# Mutational analysis of a minibinder against an Acidovorax DUF4274 protein

The target was a DUF4274 domain-containing protein from unclassified Acidovorax.

Target sequence: MTPTHTVDRVAQALECGYDEMCTLVTHFTTSDQLDRFSRSYNANDGFEPLCCVVGHPECGAGTALFIYWQFHELLGDPQARATLDGEPARWNANALLCAIEQRYPDGFRLQGIACDPIADCARAFGPAYVESIRAQHKGSPLMQPPPAPSDAKESPR

Starting binder sequence: SEEEREKFEKERDELEKKYRELMSQPEPDKEKLRELLEEFKKFMNENKDFRQYLIFLMIIVLESRIAQ

All structures and binding outcomes described here were predicted by computation, and none was measured in an assay.

## 1. R51M, Y53F, L54A and L57N

The starting binder was the first template. Its loop residue R51 lay against target D45, while on helix 3, Y53 and L54 touched target N44 and F47, and L57 met target F47, F71, L74, L84 and A93. On my reading of the prediction, R51M, Y53F, L54A and L57N together were a loss for binding.

The binder shifted, bringing F53 against target L50 and F71, leaving A54 without a stable partner and breaking the hydrogen bond from S64 to target D77. Replacing two leucines with a small and a polar residue probably covered the hydrophobic surface less well.

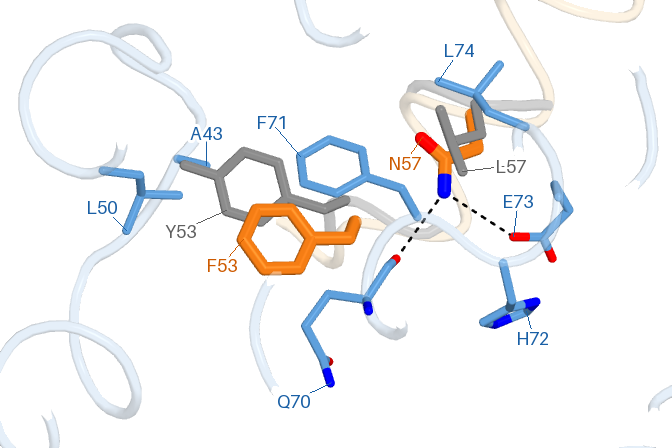
Y53F and L57N near target A43, F71 and L74, with the old binder laid onto the new pose; old side chains are gray, new ones orange and target residues blue. Each close-up shows one of several predicted models, with close polar atoms joined by dashes; the description keeps to bonds found in a majority of the models.

## 2. Y19R and M23F

On binder helix 1, Y19 grazed target E73 and M23 grazed target Y129. When Y19R and M23F were tried, modelled binding dropped.

R19 formed a salt bridge with target E73, but F23 made only glancing contacts, and binder L57 left target F47. The new charge pair apparently did not repay the lost packing.

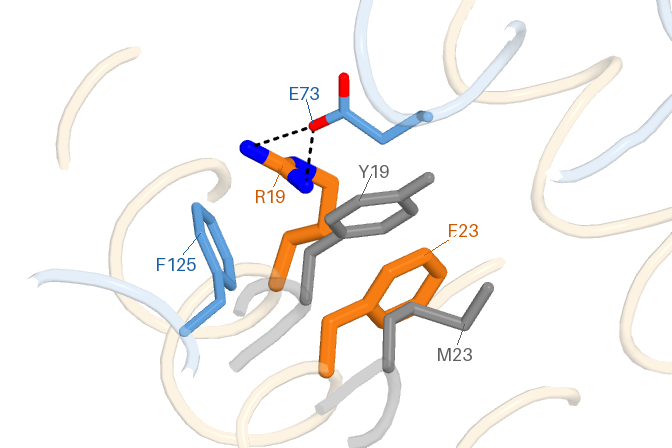
Y19R and M23F beside target E73 and F125.

## 3. V61Y

V61, on binder helix 3, rested against target E73. When it came to V61Y, predicted binding became much worse.

The mutant could not be placed reliably on the target. A tyrosine ring may have been too large for the space that valine occupied.

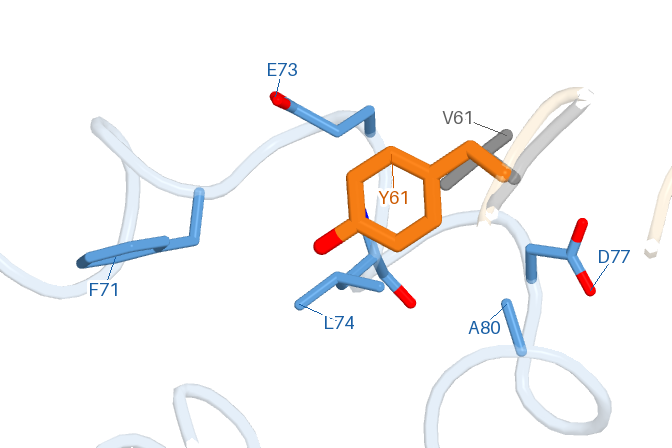
V61Y laid onto the template's pose, near target E73, L74, D77 and A80.

## 4. I55K and R65Y

Both helix 3 positions were peripheral, with I55 brushing target N44 and R65 brushing target D77. According to the prediction, I55K with R65Y made the binder far worse at holding the target.

No dependable binding geometry emerged, and the faint original contacts did not explain so large an effect.

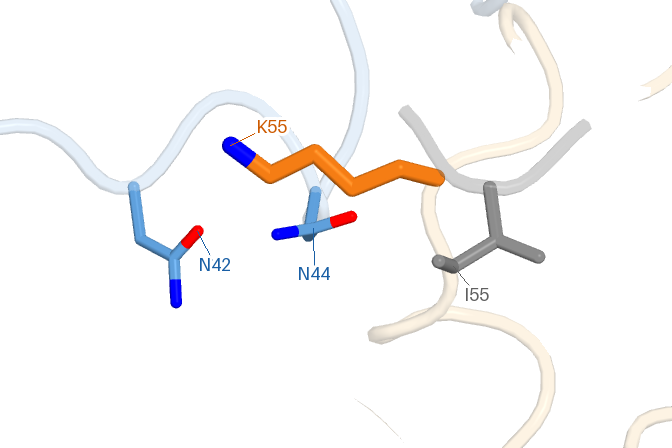
I55K superposed on the template's pose, beside target N42 and N44.

## 5. R20Y

R20, on binder helix 1, leaned on target F125. The computed verdict on R20Y was that binding held about steady.

Y20 kept that contact, reached target H72 and hydrogen-bonded to target E73. These additions may only have offset what arginine had supplied, and the mutant was not adopted.

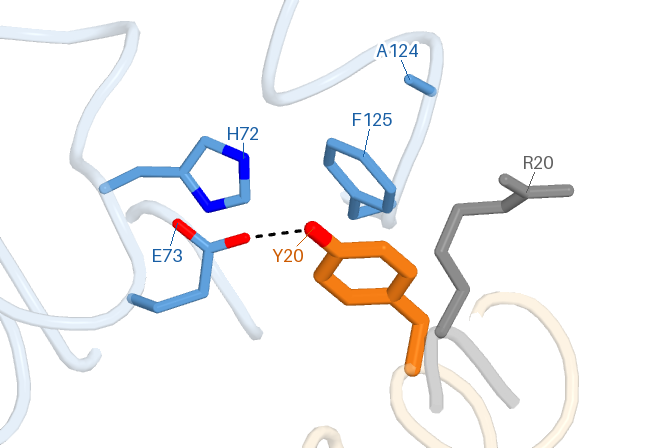
R20Y with target H72, E73, A124 and F125.

## 6. Y19H and Q52R

Binder Y19 lay just within reach of target E73, and the loop residue Q52 shared a backbone hydrogen bond with target N44. Swapping in Y19H and Q52R left a much weaker predicted binder.

Its position on the target was uncertain. Since a backbone bond needs no particular side chain, the contacts offered no clear cause.

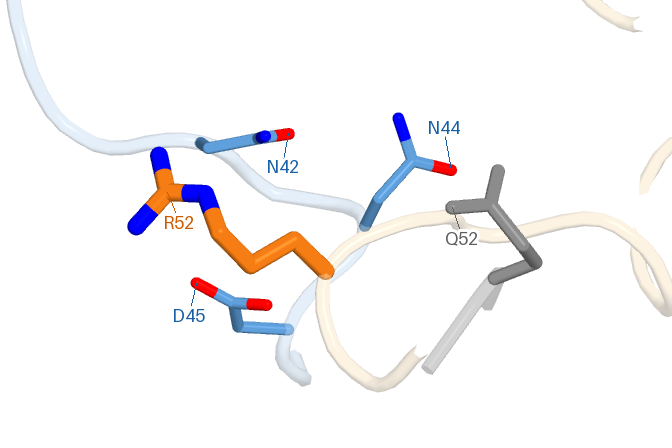
Q52R laid onto the template's pose, near target N42, N44 and D45.

## 7. Y53W

Binder Y53 lay along target N44 to F47 and against target R90 and W91. As I read the prediction, Y53W was essentially neutral for binding.

W53 kept nearly the same neighbours and the backbone bond to target N44, while binder R51 left target D45. The larger ring seemed to be accommodated without benefit, so the starting binder remained the template.

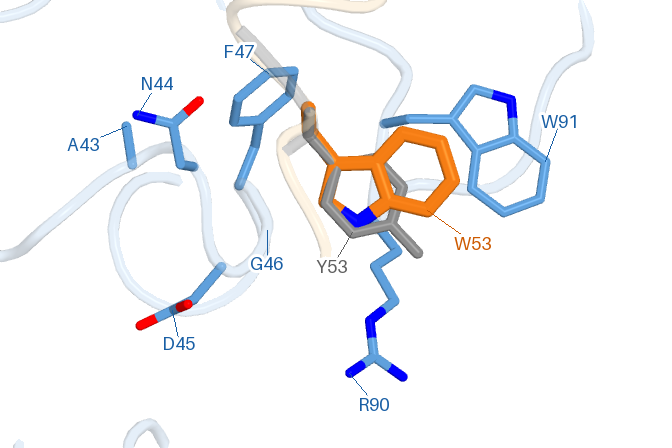
Y53W among target N44, D45, F47, R90 and W91.

## 8. R51K, L54N, L57Y and R65Y

Binder R51 touched target D45, L54 and L57 both met target F47, and R65 skimmed target D77. With R51K, L54N, L57Y and R65Y tried together, modelled binding fell sharply.

No trustworthy complex was obtained. Losing both leucines was again a plausible cause, although the four effects could not be separated.

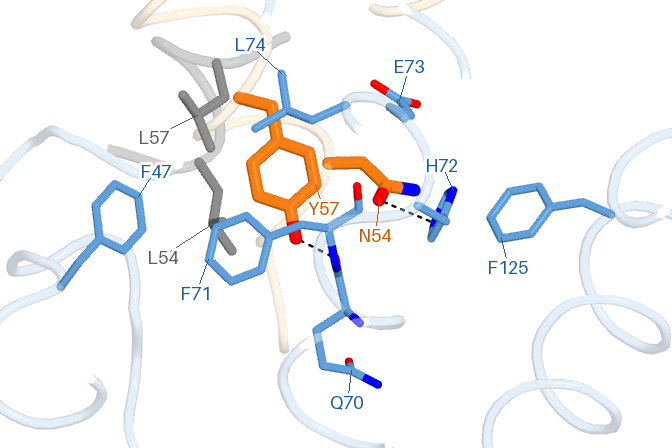
L57Y and L54N with target F47, Q70, F71 and L74.

## 9. Y53W and L54R

At the start of binder helix 3, Y53 and L54 both contacted target N44 and F47. In the case of Y53W with L54R, predicted binding improved, and this mutant became the template.

R54 formed a salt bridge with target E73 and hydrogen bonds to target H72 and the backbone of target Q70. W53 now reached target A43, Q70 and F71, while binder R51 moved from the like charge of target R90 onto target W91. Because Y53W alone had been neutral, the gain probably came from the arginine's polar network, perhaps with tryptophan covering the surface that leucine had vacated.

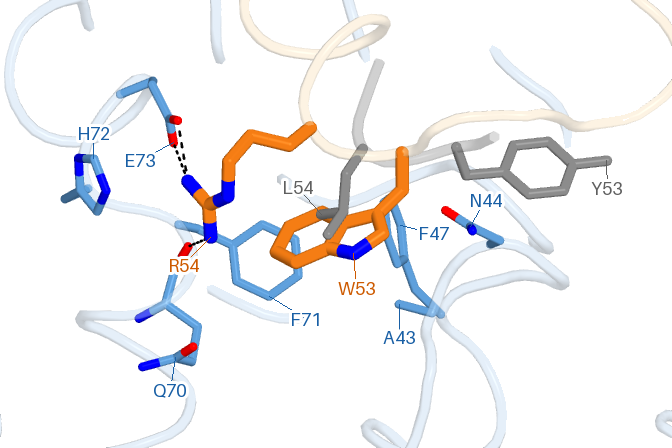
Y53W and L54R with target F47, Q70, F71, H72 and E73.

## 10. R51S, R54T, F56A and Q68L

In the new template, R51 touched target W91, R54 paired with target E73, F56 on helix 3 covered target L84, E87 and W91, and the terminal Q68 bonded to target Q79. The prediction indicated that R51S, R54T, F56A and Q68L made the binder far worse at holding the target.

The binder moved, and none of the replacements made more than marginal contact. Shortening three long side chains at once presumably removed too much polar and hydrophobic support.

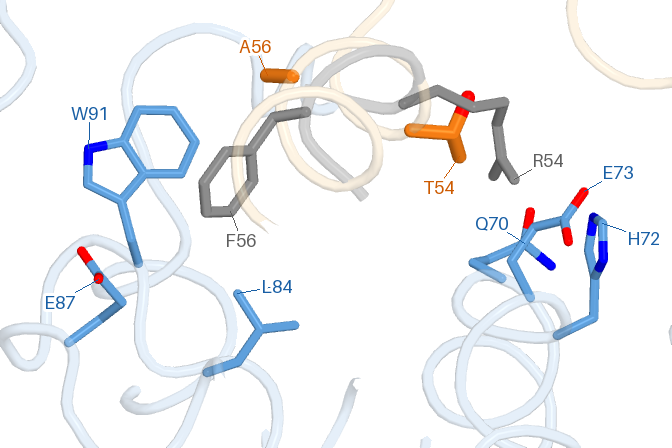
F56A and R54T near target Q70, E73, L84 and W91.

## 11. Y19K

Binder Y19 now sat against target E73. The computed verdict on Y19K was greatly worsened binding.

Despite its complementary charge, K19 found no lasting partner, and binder R51 and W53 lost contacts with target N44. A ring at position 19 may have helped to seat the binder in a way that a flexible cation could not, consistent with the earlier mutant containing Y19R.

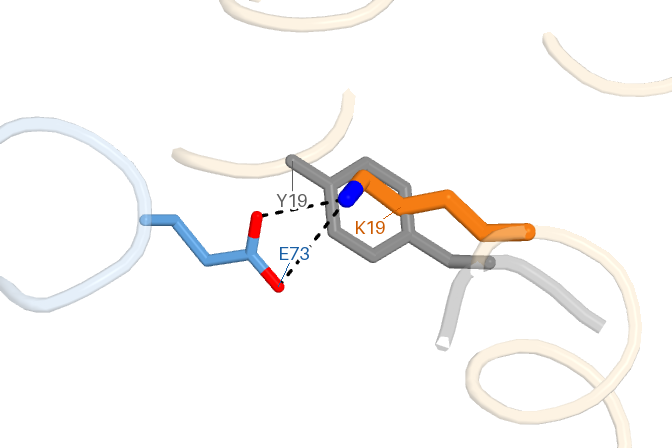
Y19K beside target E73.

## 12. M58Q

M58, on binder helix 3, also lay against target E73. Introducing M58Q gave a stronger predicted binder, and the mutation was carried forward.

Q58 preserved the packing and added a hydrogen bond to the same glutamate. Glutamine is similar in length to methionine but can donate a hydrogen bond to a carboxylate, which probably explained the gain.

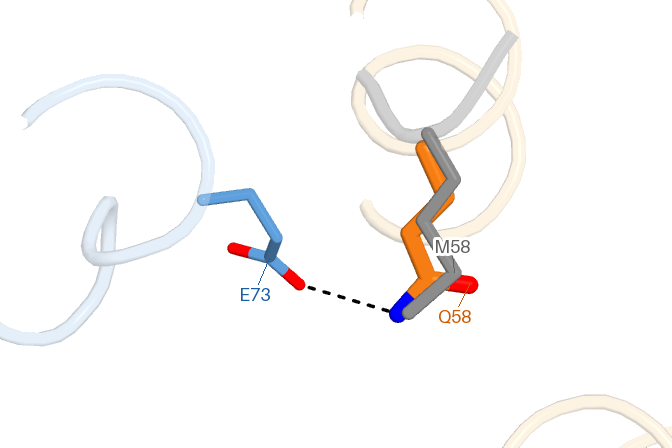
M58Q beside target E73.

## 13. R54H

Binder R54 held a salt bridge to target E73 and a hydrogen bond to the backbone of target Q70. I took the prediction for R54H to show little change in binding.

H54 hydrogen-bonded to target E73, and binder helix 1 gained contacts with target A128 and Y129, although packing on target F47 and F125 diminished. These exchanges apparently balanced, and the template kept arginine.

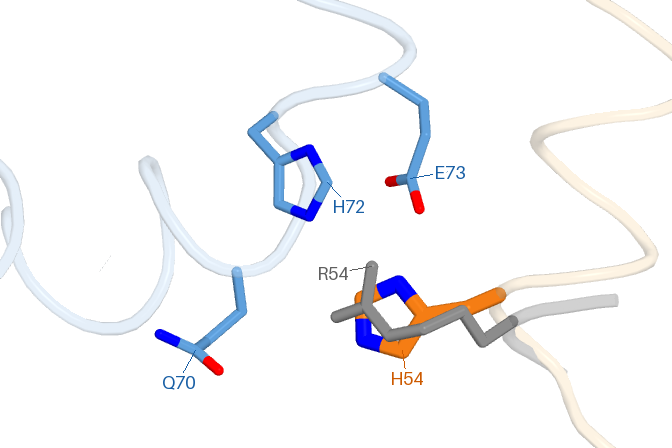
R54H with target Q70, H72 and E73.

## 14. R51W and Q68L

Binder R51 touched target W91 and made a backbone hydrogen bond with target N44, while Q68 contacted target D77 and Q79. When R51W and Q68L were tried, modelled binding held roughly steady.

W51 retained both interactions, whereas L68 disengaged. This suggested that position 51 tolerated a different large residue and that the terminal contacts mattered little. Neither mutation was kept.

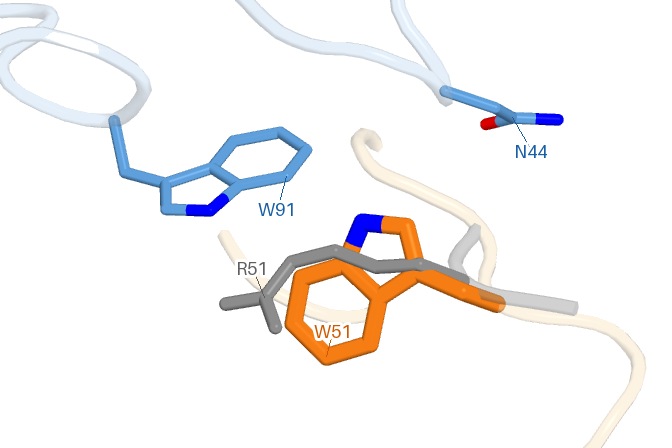
R51W with target N44 and W91.

## 15. L57Y and Q58L

Binder L57 sat among target F47, F71, L74 and L84, and Q58 bonded to target E73. As for L57Y with Q58L, predicted binding became far worse.

Y57 reached the backbone of target W91, but binder F56 lost target L84 and E87, and L58 could not hydrogen-bond to the glutamate. Crowding by the ring and loss of that bond may both have contributed.

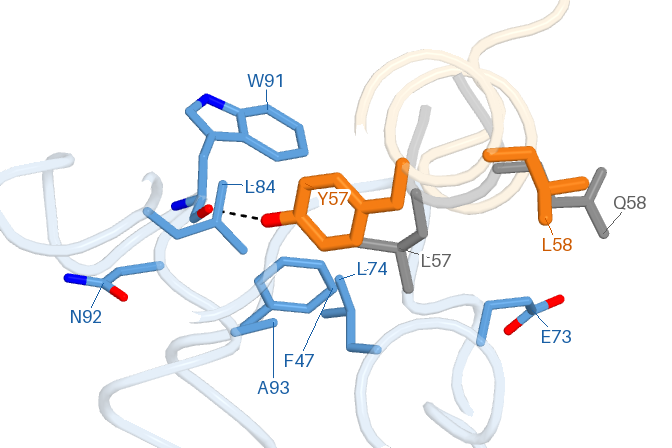
L57Y and Q58L among target F47, E73, L74, L84 and W91.

## 16. Q52H, R54T, V61N and Q68S

Binder Q52 brushed target N44, R54 and V61 engaged target E73, and Q68 met target D77 and Q79. According to the prediction, Q52H, R54T, V61N and Q68S left the binder much less able to hold the target.

The mutant had no well-defined placement. Threonine could not supply the salt bridge and asparagine made a nonpolar position polar, so either change could have been responsible.

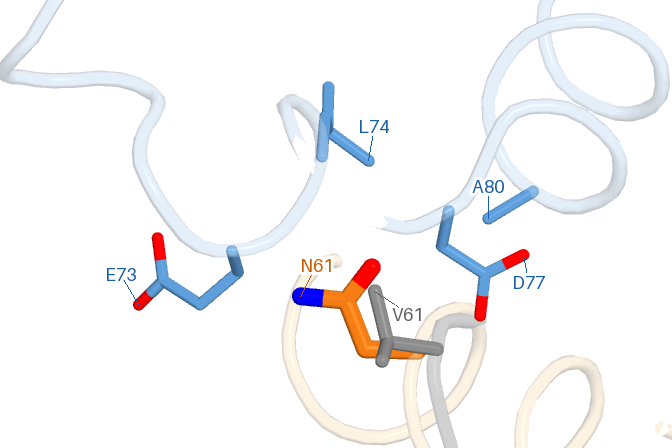
V61N superposed on the template's pose, near target E73, L74, D77 and A80.

## 17. Y19F, R20Y, R51H and L57V

Binder Y19 touched target E73 and F125, R20 touched target F125, R51 engaged target N44 and W91, and L57 occupied the hydrophobic patch around target L74. The computed verdict on Y19F, R20Y, R51H and L57V was improved binding, and all four entered the template.

Y20 lay against target H72, F125 and Y129 and hydrogen-bonded to target E73, which F19 still touched. Binder M23 and S24 gained target Y129 and A128, respectively, while V57 kept only target L74 and H51 made little contact. Closer seating of helix 1 was a likely reason, but R20Y alone had been neutral in the starting binder, so no single mutation could be credited.

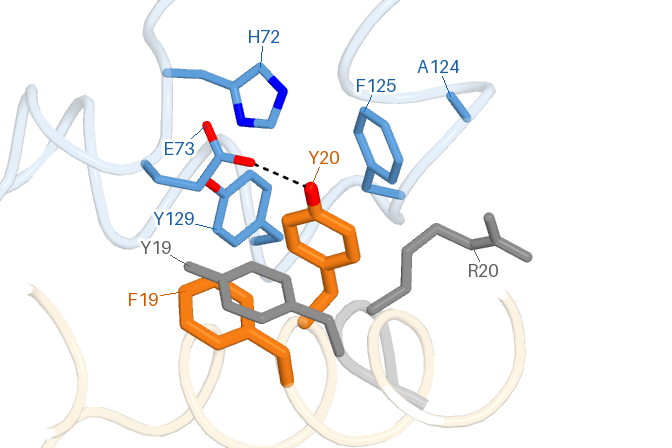
R20Y and Y19F with target H72, E73, F125 and Y129.

## 18. V61L and Q68A

Binder V61 rested on target E73, and Q68 on target Q79. Substituting V61L and Q68A produced a far weaker predicted binder.

L61 additionally reached target L74, D77 and A80, but A68 lost contact, and binder F19, M23 and S24 lost their packing on the target. The larger leucine may have wedged the proteins apart, an interpretation consistent with V61Y and with the earlier tolerance of Q68L.

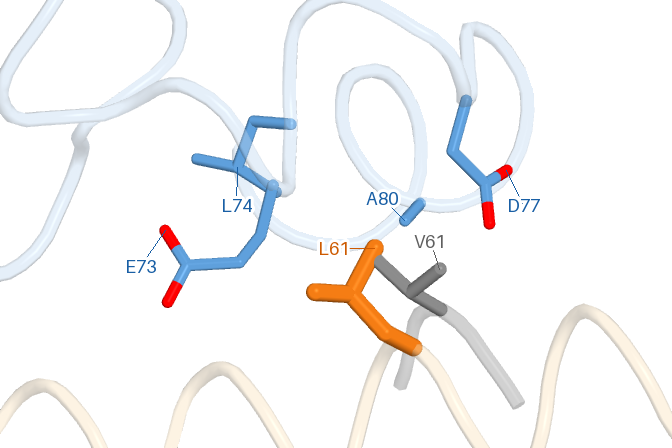
V61L with target E73, L74, D77 and A80.

## 19. F19Y and L33M

Binder F19 touched target E73, whereas L33 on helix 2 had no persistent target contact. In my reading, F19Y with L33M was a predicted loss for binding.

Y19 still touched the glutamate and M33 stayed off the interface, but binder M23 and S24 lost their packing on target Y129 and A128. Either the added hydroxyl or a change within the binder may have displaced helix 1.

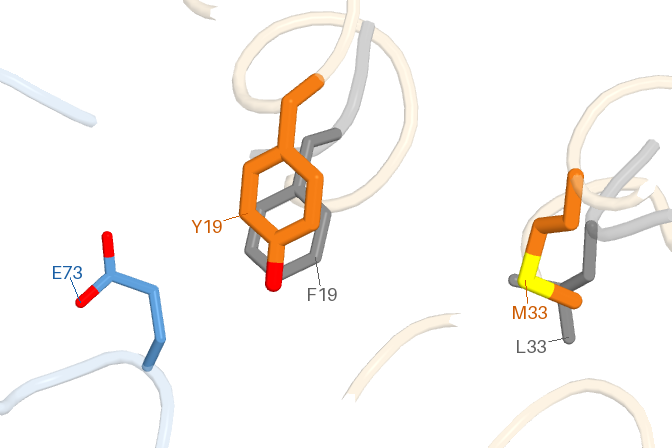
F19Y and L33M, shown with target E73.

## The final design and the preferences of the target

The best design was mutant 17, which carried Y19F, R20Y, R51H, Y53W, L54R, L57V and M58Q. It was predicted to bind far better than the starting binder, and its interface was modelled with confidence.

Final binder sequence: SEEEREKFEKERDELEKKFYELMSQPEPDKEKLRELLEEFKKFMNENKDFHQWRIFVQIIVLESRIAQ

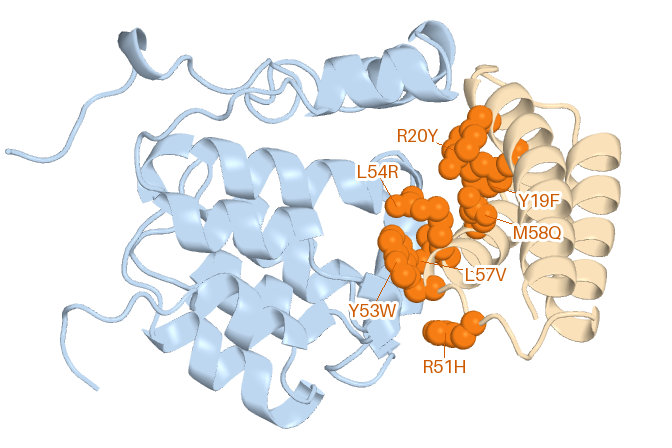
The final complex, with the target pale blue, the binder pale orange and the side chains that differ from the start as orange spheres.

The predictions favored surrounding target E73 with hydrogen-bond donors: arginine at binder position 54, where histidine did about as well, glutamine at 58 and tyrosine at 20. Beside this network they favored hydrophobic cover, with a large aromatic residue at 53 against target F47, F71 and W91, and valine or leucine at 57 against target L74. On helix 1, phenylalanine at 19 accompanied the best result, in which binder Y20, M23 and S24 lay on the target helix bearing F125 and Y129. Binder F56, I60 and S64 extended the interface to target E87, A80 and D77, though none was tested alone.

The predictions also favored keeping the compact valine at 61 and avoiding lysine at 19. Mutants with short side chains at 54, or with asparagine or tyrosine at 57, fared poorly, although each carried other mutations, whereas positions 51 and 68 appeared more tolerant. New local contacts were not enough when packing elsewhere was lost, so the favored designs kept helices 1 and 3 seated on the target together.